# A helical minibinder against a Streptomyces ArsR family regulator

The starting design was an 89-residue helical minibinder, modelled against an ArsR family transcriptional regulator from an unclassified Streptomyces, possibly just one domain of that protein.

Target: MALLIGTGRARIMRALEMPKTTTAVAQSLGLAKSTVSQHLVVLTSAGIVWRQRLGGRVFYQLDHSGFALLEQLGD

Starting binder: MSRRERIVREIVRRALAFQRRAVRRYKRRAARAGGDDDGERIEHEFLTAVARIERAALRALRRRAGLSLEEALDVLRYLKREDLRELEA

The predicted pose of the binder on its target:
């Protein structure tokens, strides 16, 4: 997985199994917010990550289709 | 109504009930929140609960009702629309 999408993006995808803000992802991984933001733009535009707004904040999470695909592989 | 349709309706009904309960809890807590840190925590906990409800529904639709992935994702899009409607109500 990491070899196909790069280590930084793979770490962010794993962190986003549940919804997180950019700040929460950065804190979780010890990465700069700007670095995480750049990865999230790419992952969101690729349809890998879902972006949603609640309470004036933006949260990201792994798309359900991507999550379902990972579970399907375990079958 | 077929057996499969009954199973899908049961799964959807339960997921919607869980979502409504989560939305009500979120709204009560959000109304009482005193600061940004409390607000973000409440938002995060709500979105996490919804994600878990949706993933459990996805699994049930696939395994119990035998829906294809594409069919199950269509049902999840319906659930998401209902969740957003409930939040805005």
């Amino acid at each position: 997985m990491a070899l196909l999408i790069g280590t930084g993006r793979a770490r962010i995808m794993r962190a986003l199994e549940m919804p997180k803000t950019t700040t929460a992802v950065a804190q979780s991984l010890g990465l700069a917010k700007s670095t995480v933001s750049q990865h999230l733009v790419v992952l969101t535009s690729a349809g890998i990550v879902w972006r949603q707004r609640l309470g004036g904040r933006v949260f990201y999470q792994l798309d359900h289709s991507g999550f379902a695909l990972l579970e399907q592989l375990g079958d | 109504m077929s057996r499969r349709e009954r199973i899908v309706r049961e799964i959807v009904r339960r997921a919607l009930a869980f979502q409504r309960r989560a939305v009500r809890r979120y709204k009560r807590r959000a109304a009482r929140a005193g600061g940004d840190d409390d607000g973000e925590r409440i938002e995060h906990e709500f979105l996490t609960a919804v994600a878990r409800i949706e993933r459990a529904a996805l699994r049930a639709l696939r395994r119990r009702a035998g829906l294809s992935l594409e069919e199950a994702l269509d049902v999840l899009r319906y659930l998401k629309r209902e969740d957003l409607r409930e939040l805005e109500a």

The binder's second helix made most of the contacts. Its early turns lay over the target's Leu54, Arg57 and Phe59, its middle crossed the loop carrying Met18 and Pro19, and its far end joined the third helix against the target's helix from His64 to Glu71.

All structures and binding effects here are computed estimates, and only experiments could confirm them. Each trial mutated the best design so far, called the template.

## The target's helix around His64

Under L58K, the first trial, the interface was predicted to become much weaker. The binder's Leu58 had rested against the target's Ala68, and with lysine the complex could not be placed reliably. A charged side chain probably suited that small nonpolar surface poorly.

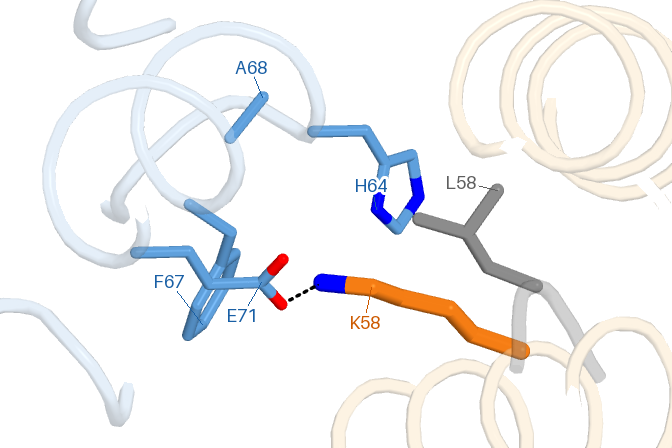
L58K near the target's His64, Phe67, Ala68 and Glu71, with the old side chain gray, the new one orange and target residues blue. Dashes in these pictures mark polar contacts in a single prediction; the text goes by what most predictions agree on, which may be fewer bonds.

With L73N in place, the modelled binder fell far short of the template. Leu73 had covered the target's His64 and Ser65, while the asparagine variant gave no trustworthy binding mode. Even beside these polar residues, the position seemed to need hydrophobic bulk.

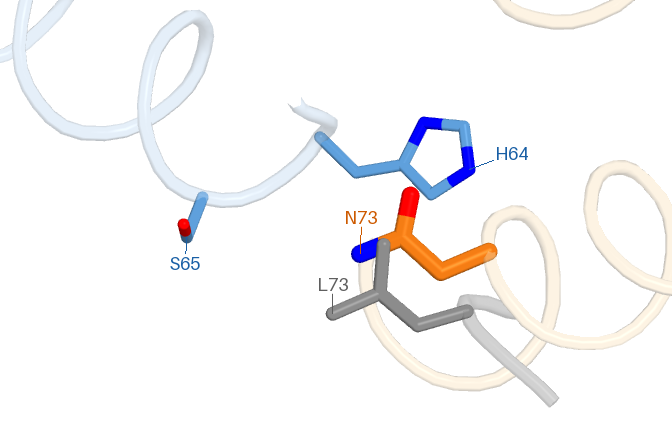
L73N beside the target's His64 and Ser65.

## The strand face and the outer contacts

For L47I with L69Q, the predicted binding outlook was strongly negative. Leu47 had sat among the target's Pro19, Leu54 and Phe59, while Leu69 only grazed Ala68 and Gln72. The variant's placement was uncertain, and neither mutation could be blamed individually.

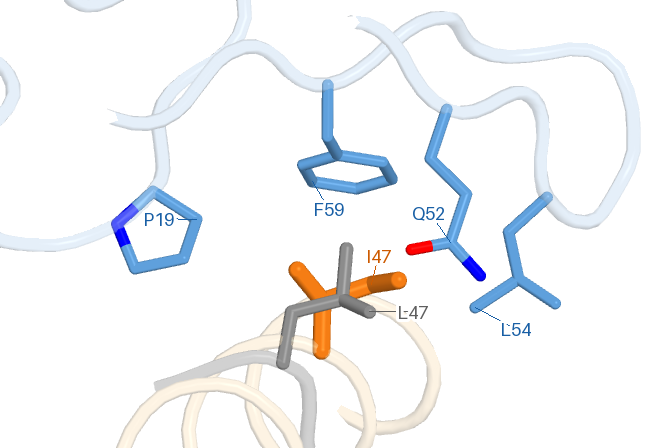
L47I among the target's Pro19, Gln52, Leu54 and Phe59.

Modeling suggested that, upon R62K, L69E and L87M, the binder lost much of its affinity. Arg62 and Leu69 had been marginal contacts near the target's Gln72, and Leu87 had leaned on its Leu54. No dependable arrangement emerged, and those modest original contacts did not explain so large a loss.

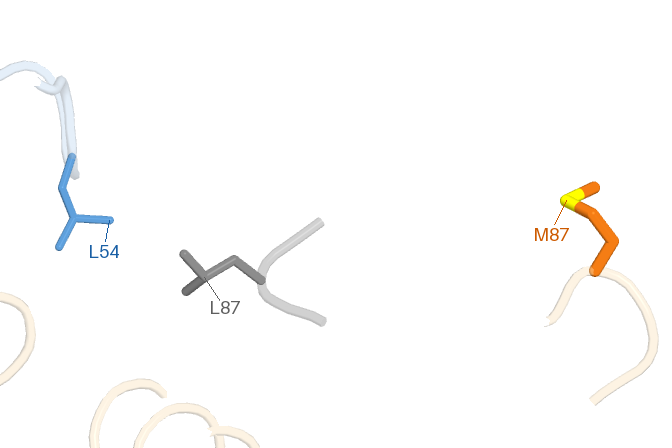
L87M by the target's Leu54, with the variant overlaid on the template's pose.

Under F46I, E54S and R55F, the computed interface became far weaker. The binder's Phe46 had touched the target's Leu54, its Glu54 had hydrogen-bonded to His64, and its Arg55 had lain against Phe67. All those side chains changed at once, and no clear docking remained to show which mattered.

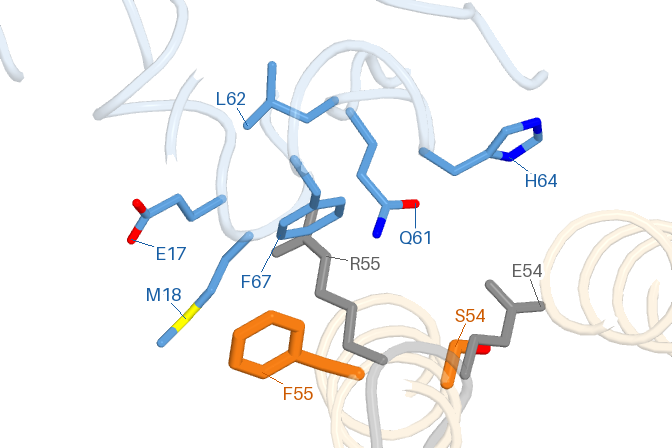
R55F and E54S near the target's Glu17, Met18, His64 and Phe67.

With E43L, F46R and R62A, the binder was predicted to underperform the template badly, and its position became uncertain. Leucine could not reproduce Glu43's salt bridge to the target's Arg57, arginine put charge where Phe46 had met Leu54, and alanine removed Arg62's reach toward Gln72. Any of these could have contributed.

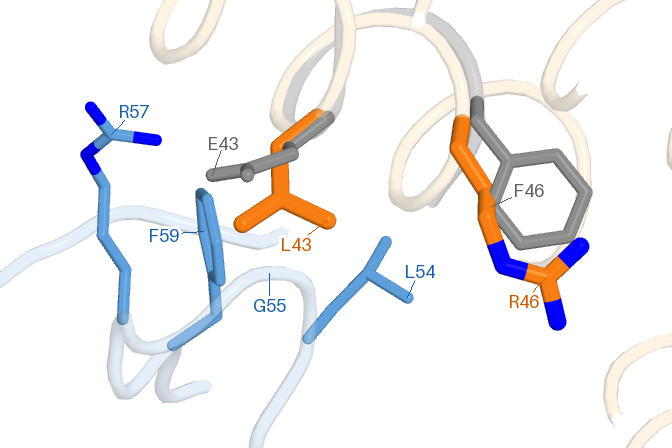
E43L and F46R, overlaid on the template's pose, by the target's Leu54, Gly55, Arg57 and Phe59.

## Trp50 and Asp63

The computed outlook for K80R was positive. Lys80 had merely brushed the target's Gln52. Arg80 lay against Trp50 and His64, formed a salt bridge with Asp63 and hydrogen-bonded to His64, although the binder's Glu54 lost its own bond to that histidine. Arginine's flat, charged tip can cover an aromatic ring while donating hydrogen bonds, which probably explained its advantage. This design became the template.

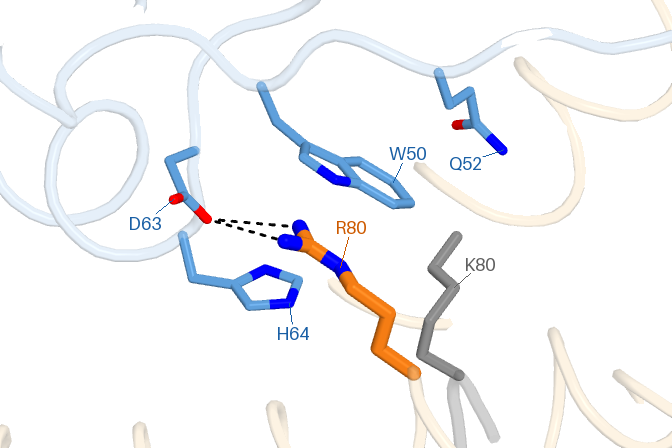
K80R with the target's Trp50, Gln52, Asp63 and His64.

## Around Pro19, Leu54 and Phe59

Modeling suggested a large loss of affinity upon L47M and L58M. Met47 kept leucine's partners and also reached the target's Gln52. However, where Leu58 had been resting on Phe67 in this template, Met58 only skimmed His64, and the binder's Arg59 lost its salt bridge to Glu71. The contacts pointed toward loosening around position 58, though that mutation was not tested alone.

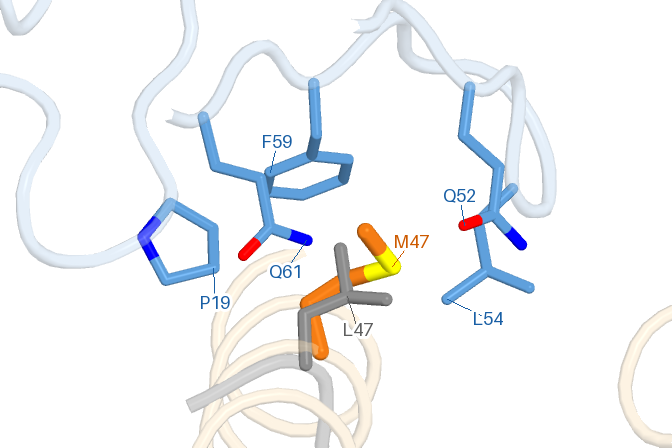
L47M among the target's Pro19, Gln52, Leu54, Phe59 and Gln61.

Under E40Y and L47Q, the predicted interface weakened sharply, leaving no credible placement. Glu40 had paired with the target's Arg57 and touched Phe59, and Leu47 had occupied the neighboring hydrophobic patch. Losing the charge pair and putting an amide in that patch were both plausible costs.

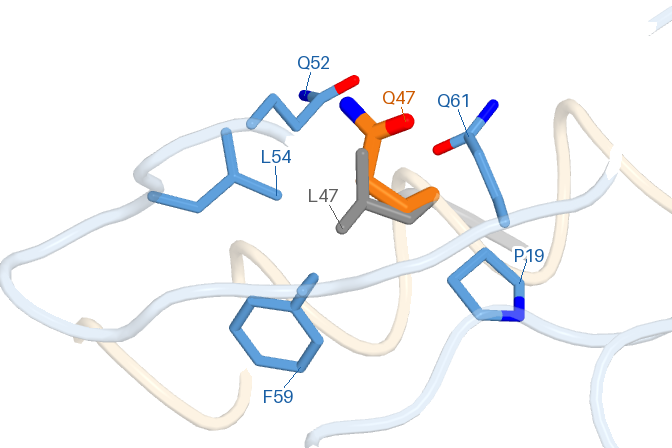
L47Q facing the target's Pro19, Leu54 and Phe59.

With A51S, the modelled binder underperformed the template. Ala51 had lightly touched the target's Pro19 and Gln61, and serine added only faint contact with Glu17 and Met18. Its hydroxyl found no hydrogen bond across the interface, so it may have given up water for little return.

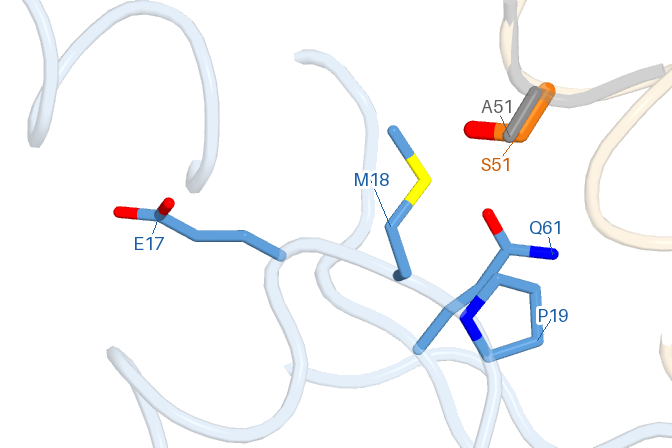
A51S near the target's Glu17, Met18, Pro19 and Gln61.

For L47V, the predicted outlook was about neutral. The shorter valine still met the target's Pro19 and Phe59 but no longer reached Leu54. Elsewhere the binder's His44 gained contact with Phe59 and its Glu54 regained the bond to His64, while Glu43 left Gly55. These shifts may have balanced out, and the template kept leucine.

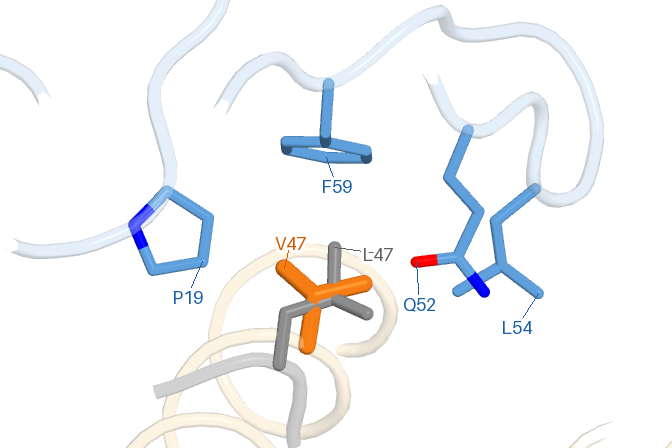
L47V among the target's Pro19, Gln52, Leu54 and Phe59.

Upon D36F, E40M and F46Q, modeling suggested a steep drop in affinity, with no settled binding mode. Asp36 had made a backbone hydrogen bond with the target's Arg57, Glu40 a salt bridge to it, and Phe46 a contact with Leu54. The trial removed acids near a basic residue and a ring from a hydrophobic contact, both potentially costly.

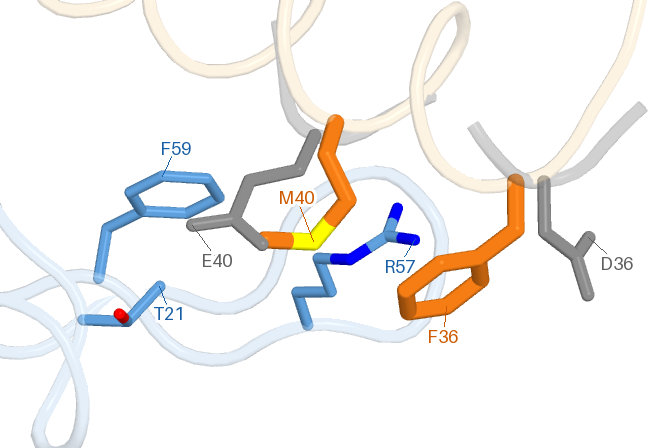
E40M and D36F, overlaid on the template's pose, near the target's Thr21, Arg57 and Phe59.

Under E43Q, F46Y and L47V, the interface was predicted to become stronger. Gln43 exchanged glutamate's salt bridge for hydrogen bonds to the target's Arg57 and the backbone of Leu54. Glutamine can donate as well as accept such bonds, which suits an exposed strand edge. Tyr46 kept the Leu54 contact, and Val47 sat on Pro19 and Phe59 as in its solo trial. Since valine alone had been neutral, the gain probably involved one or both of the other mutations. All three entered the template.

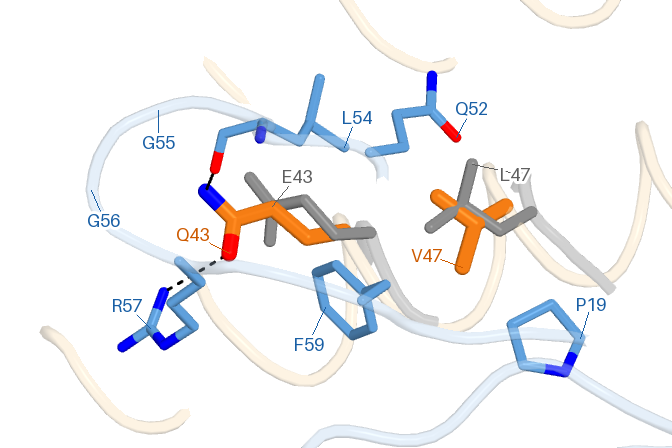
E43Q and L47V by the target's Pro19, Leu54, Gly55, Arg57 and Phe59.

## From the Glu17 loop to both ends of the site

With R55T, the binder was predicted to trail the template by a wide margin. Arg55 had hydrogen-bonded to the backbone of the target's Glu17 while lying against Phe67, whereas threonine scarcely reached His64. The binder's Arg52 also lost Met18, and Arg80 lost His64. Arginine's long span between loop and helix seemed to steady its neighbors too.

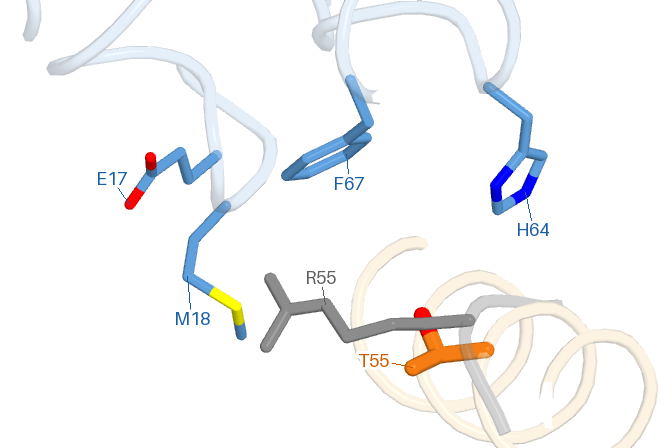
R55T near the target's Glu17, Met18, His64 and Phe67.

The computed outlook for Q43Y with A51T was strongly negative, and the docking was unreliable. Tyrosine replaced the amide that had bonded to the target's Leu54 and Arg57, while threonine added a branched, polar group where Ala51 had met Pro19. The latter echoed the serine trial, but the two effects could not be separated.

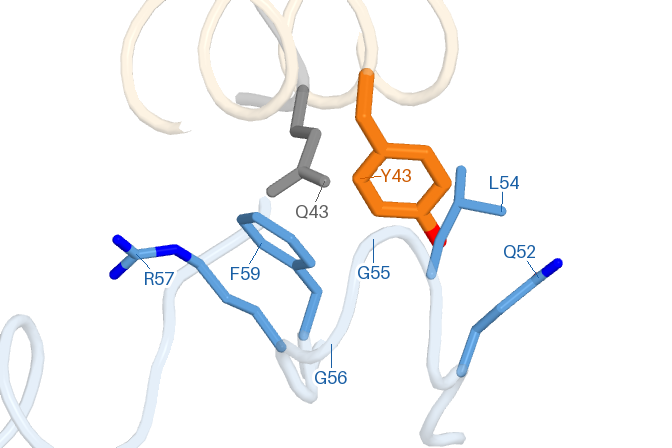
Q43Y by the target's Leu54, Gly55, Arg57 and Phe59.

Modeling suggested that, upon E54N and L76Y, the binder lost a great deal of affinity. Its Glu54 and Leu76 had both pressed against the target's His64. Asn54 made no lasting contact, and Tyr76 only grazed Gln61, Leu62 and His64. Arg80 also let go of the histidine, a general retreat that Leu84's new contact with Gln52 apparently could not offset.

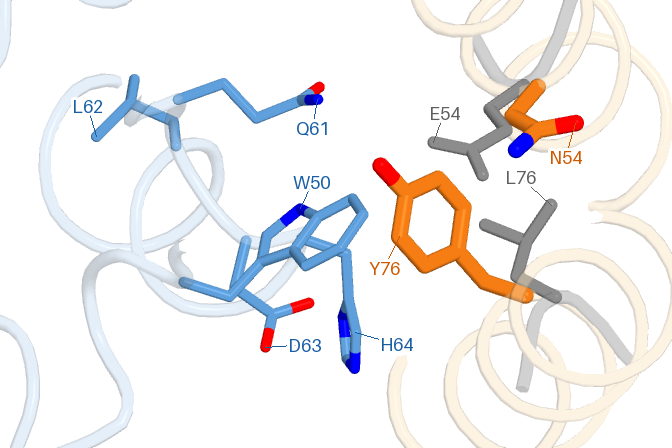
L76Y and E54N near the target's Trp50, Gln61, Leu62, Asp63 and His64.

Under L69I, the predicted interface was neither stronger nor weaker. Isoleucine touched the target's Ala68 as leucine did in this template, consistent with their similar size and character. A distant new hydrogen bond from the binder's Gln43 to the Gly55 backbone brought no clear benefit, and leucine stayed.

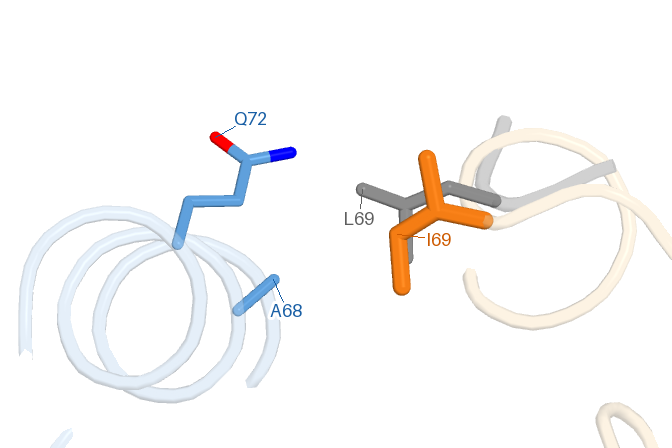
L69I beside the target's Ala68 and Gln72.

With Q43E, H44Q and L76F, the modelled binder fell behind the template. Glu43 restored the salt bridge to the target's Arg57 but gave up the Leu54 backbone bond. Gln44 preserved histidine's contacts with Pro19 and Phe59. Phe76 reached Phe67 as well as His64, and other contacts formed nearby, but the binder's Glu54 and Arg80 both left His64. Either that rearrangement or the change at 43 could have caused the decline.

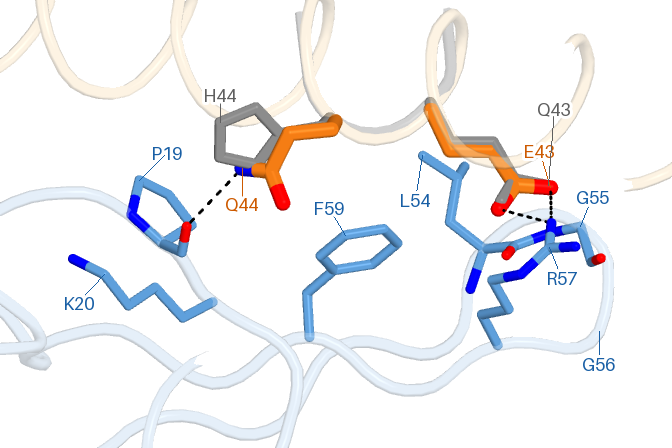
Q43E and H44Q near the target's Pro19, Leu54, Arg57 and Phe59.

For L58F with L73F, the predicted binding outlook was positive. Phe58 extended leucine's contact from the target's Phe67 to Ala68, and Phe73 covered Ser65 and Ala68 in addition to His64. Arg80 lost its hydrogen bond to His64, but broader nonpolar coverage of the helix probably outweighed that. Both mutations were kept, and their separate contributions remained unknown.

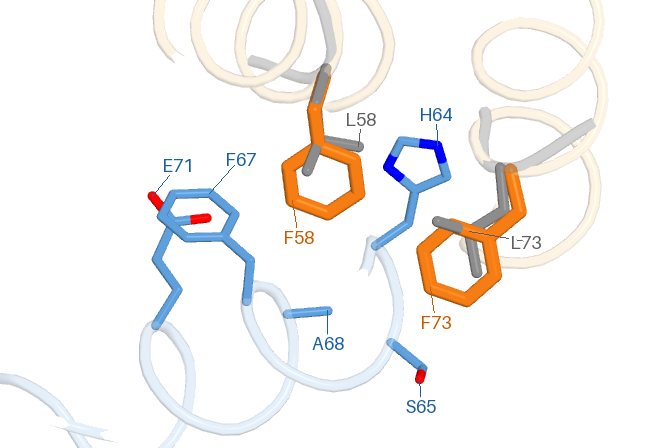
L73F and L58F against the target's His64, Ser65, Phe67, Ala68 and Glu71.

## What this target wants

That last design was the best overall, carrying E43Q, F46Y, L47V, L58F, L73F and K80R. It had a confidently modelled interface and was predicted to bind far better than the start.

Final binder: MSRRERIVREIVRRALAFQRRAVRRYKRRAARAGGDDDGERIQHEYVTAVARIERAAFRALRRRAGLSLEEAFDVLRYLRREDLRELEA

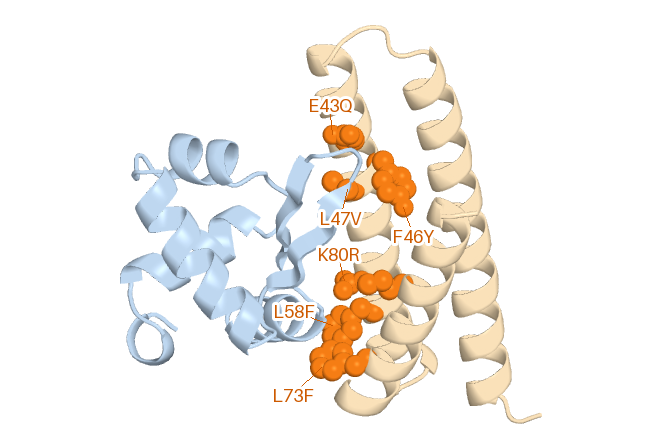
The final complex, with the target pale blue, the binder pale orange and the side chains that differ from the start as orange spheres.

Against the target's helix, the predictions favored large hydrophobic side chains at binder positions 58 and 73, with paired phenylalanines doing best. They also favored arginine at 55, spanning the Glu17 backbone and Phe67, and at 80, meeting Trp50 and Asp63. The best design kept Glu54 and Leu76 against the target's His64, and Arg59 paired with Glu71.

On the strand face, the favored combination was glutamine at 43 for hydrogen bonding, an aromatic at 46 over the target's Leu54, and a compact hydrophobe such as valine at 47. Glu40 remained paired with Arg57, and Ala51 stayed small and nonpolar beside Pro19.

The clearest things to avoid, judging from single-mutation predictions, were lysine at 58, asparagine at 73, threonine at 55 and serine at 51. Removing the acid at 40 or enlarging the side chain at 76 also looked unfavorable, though only in combination with other mutations.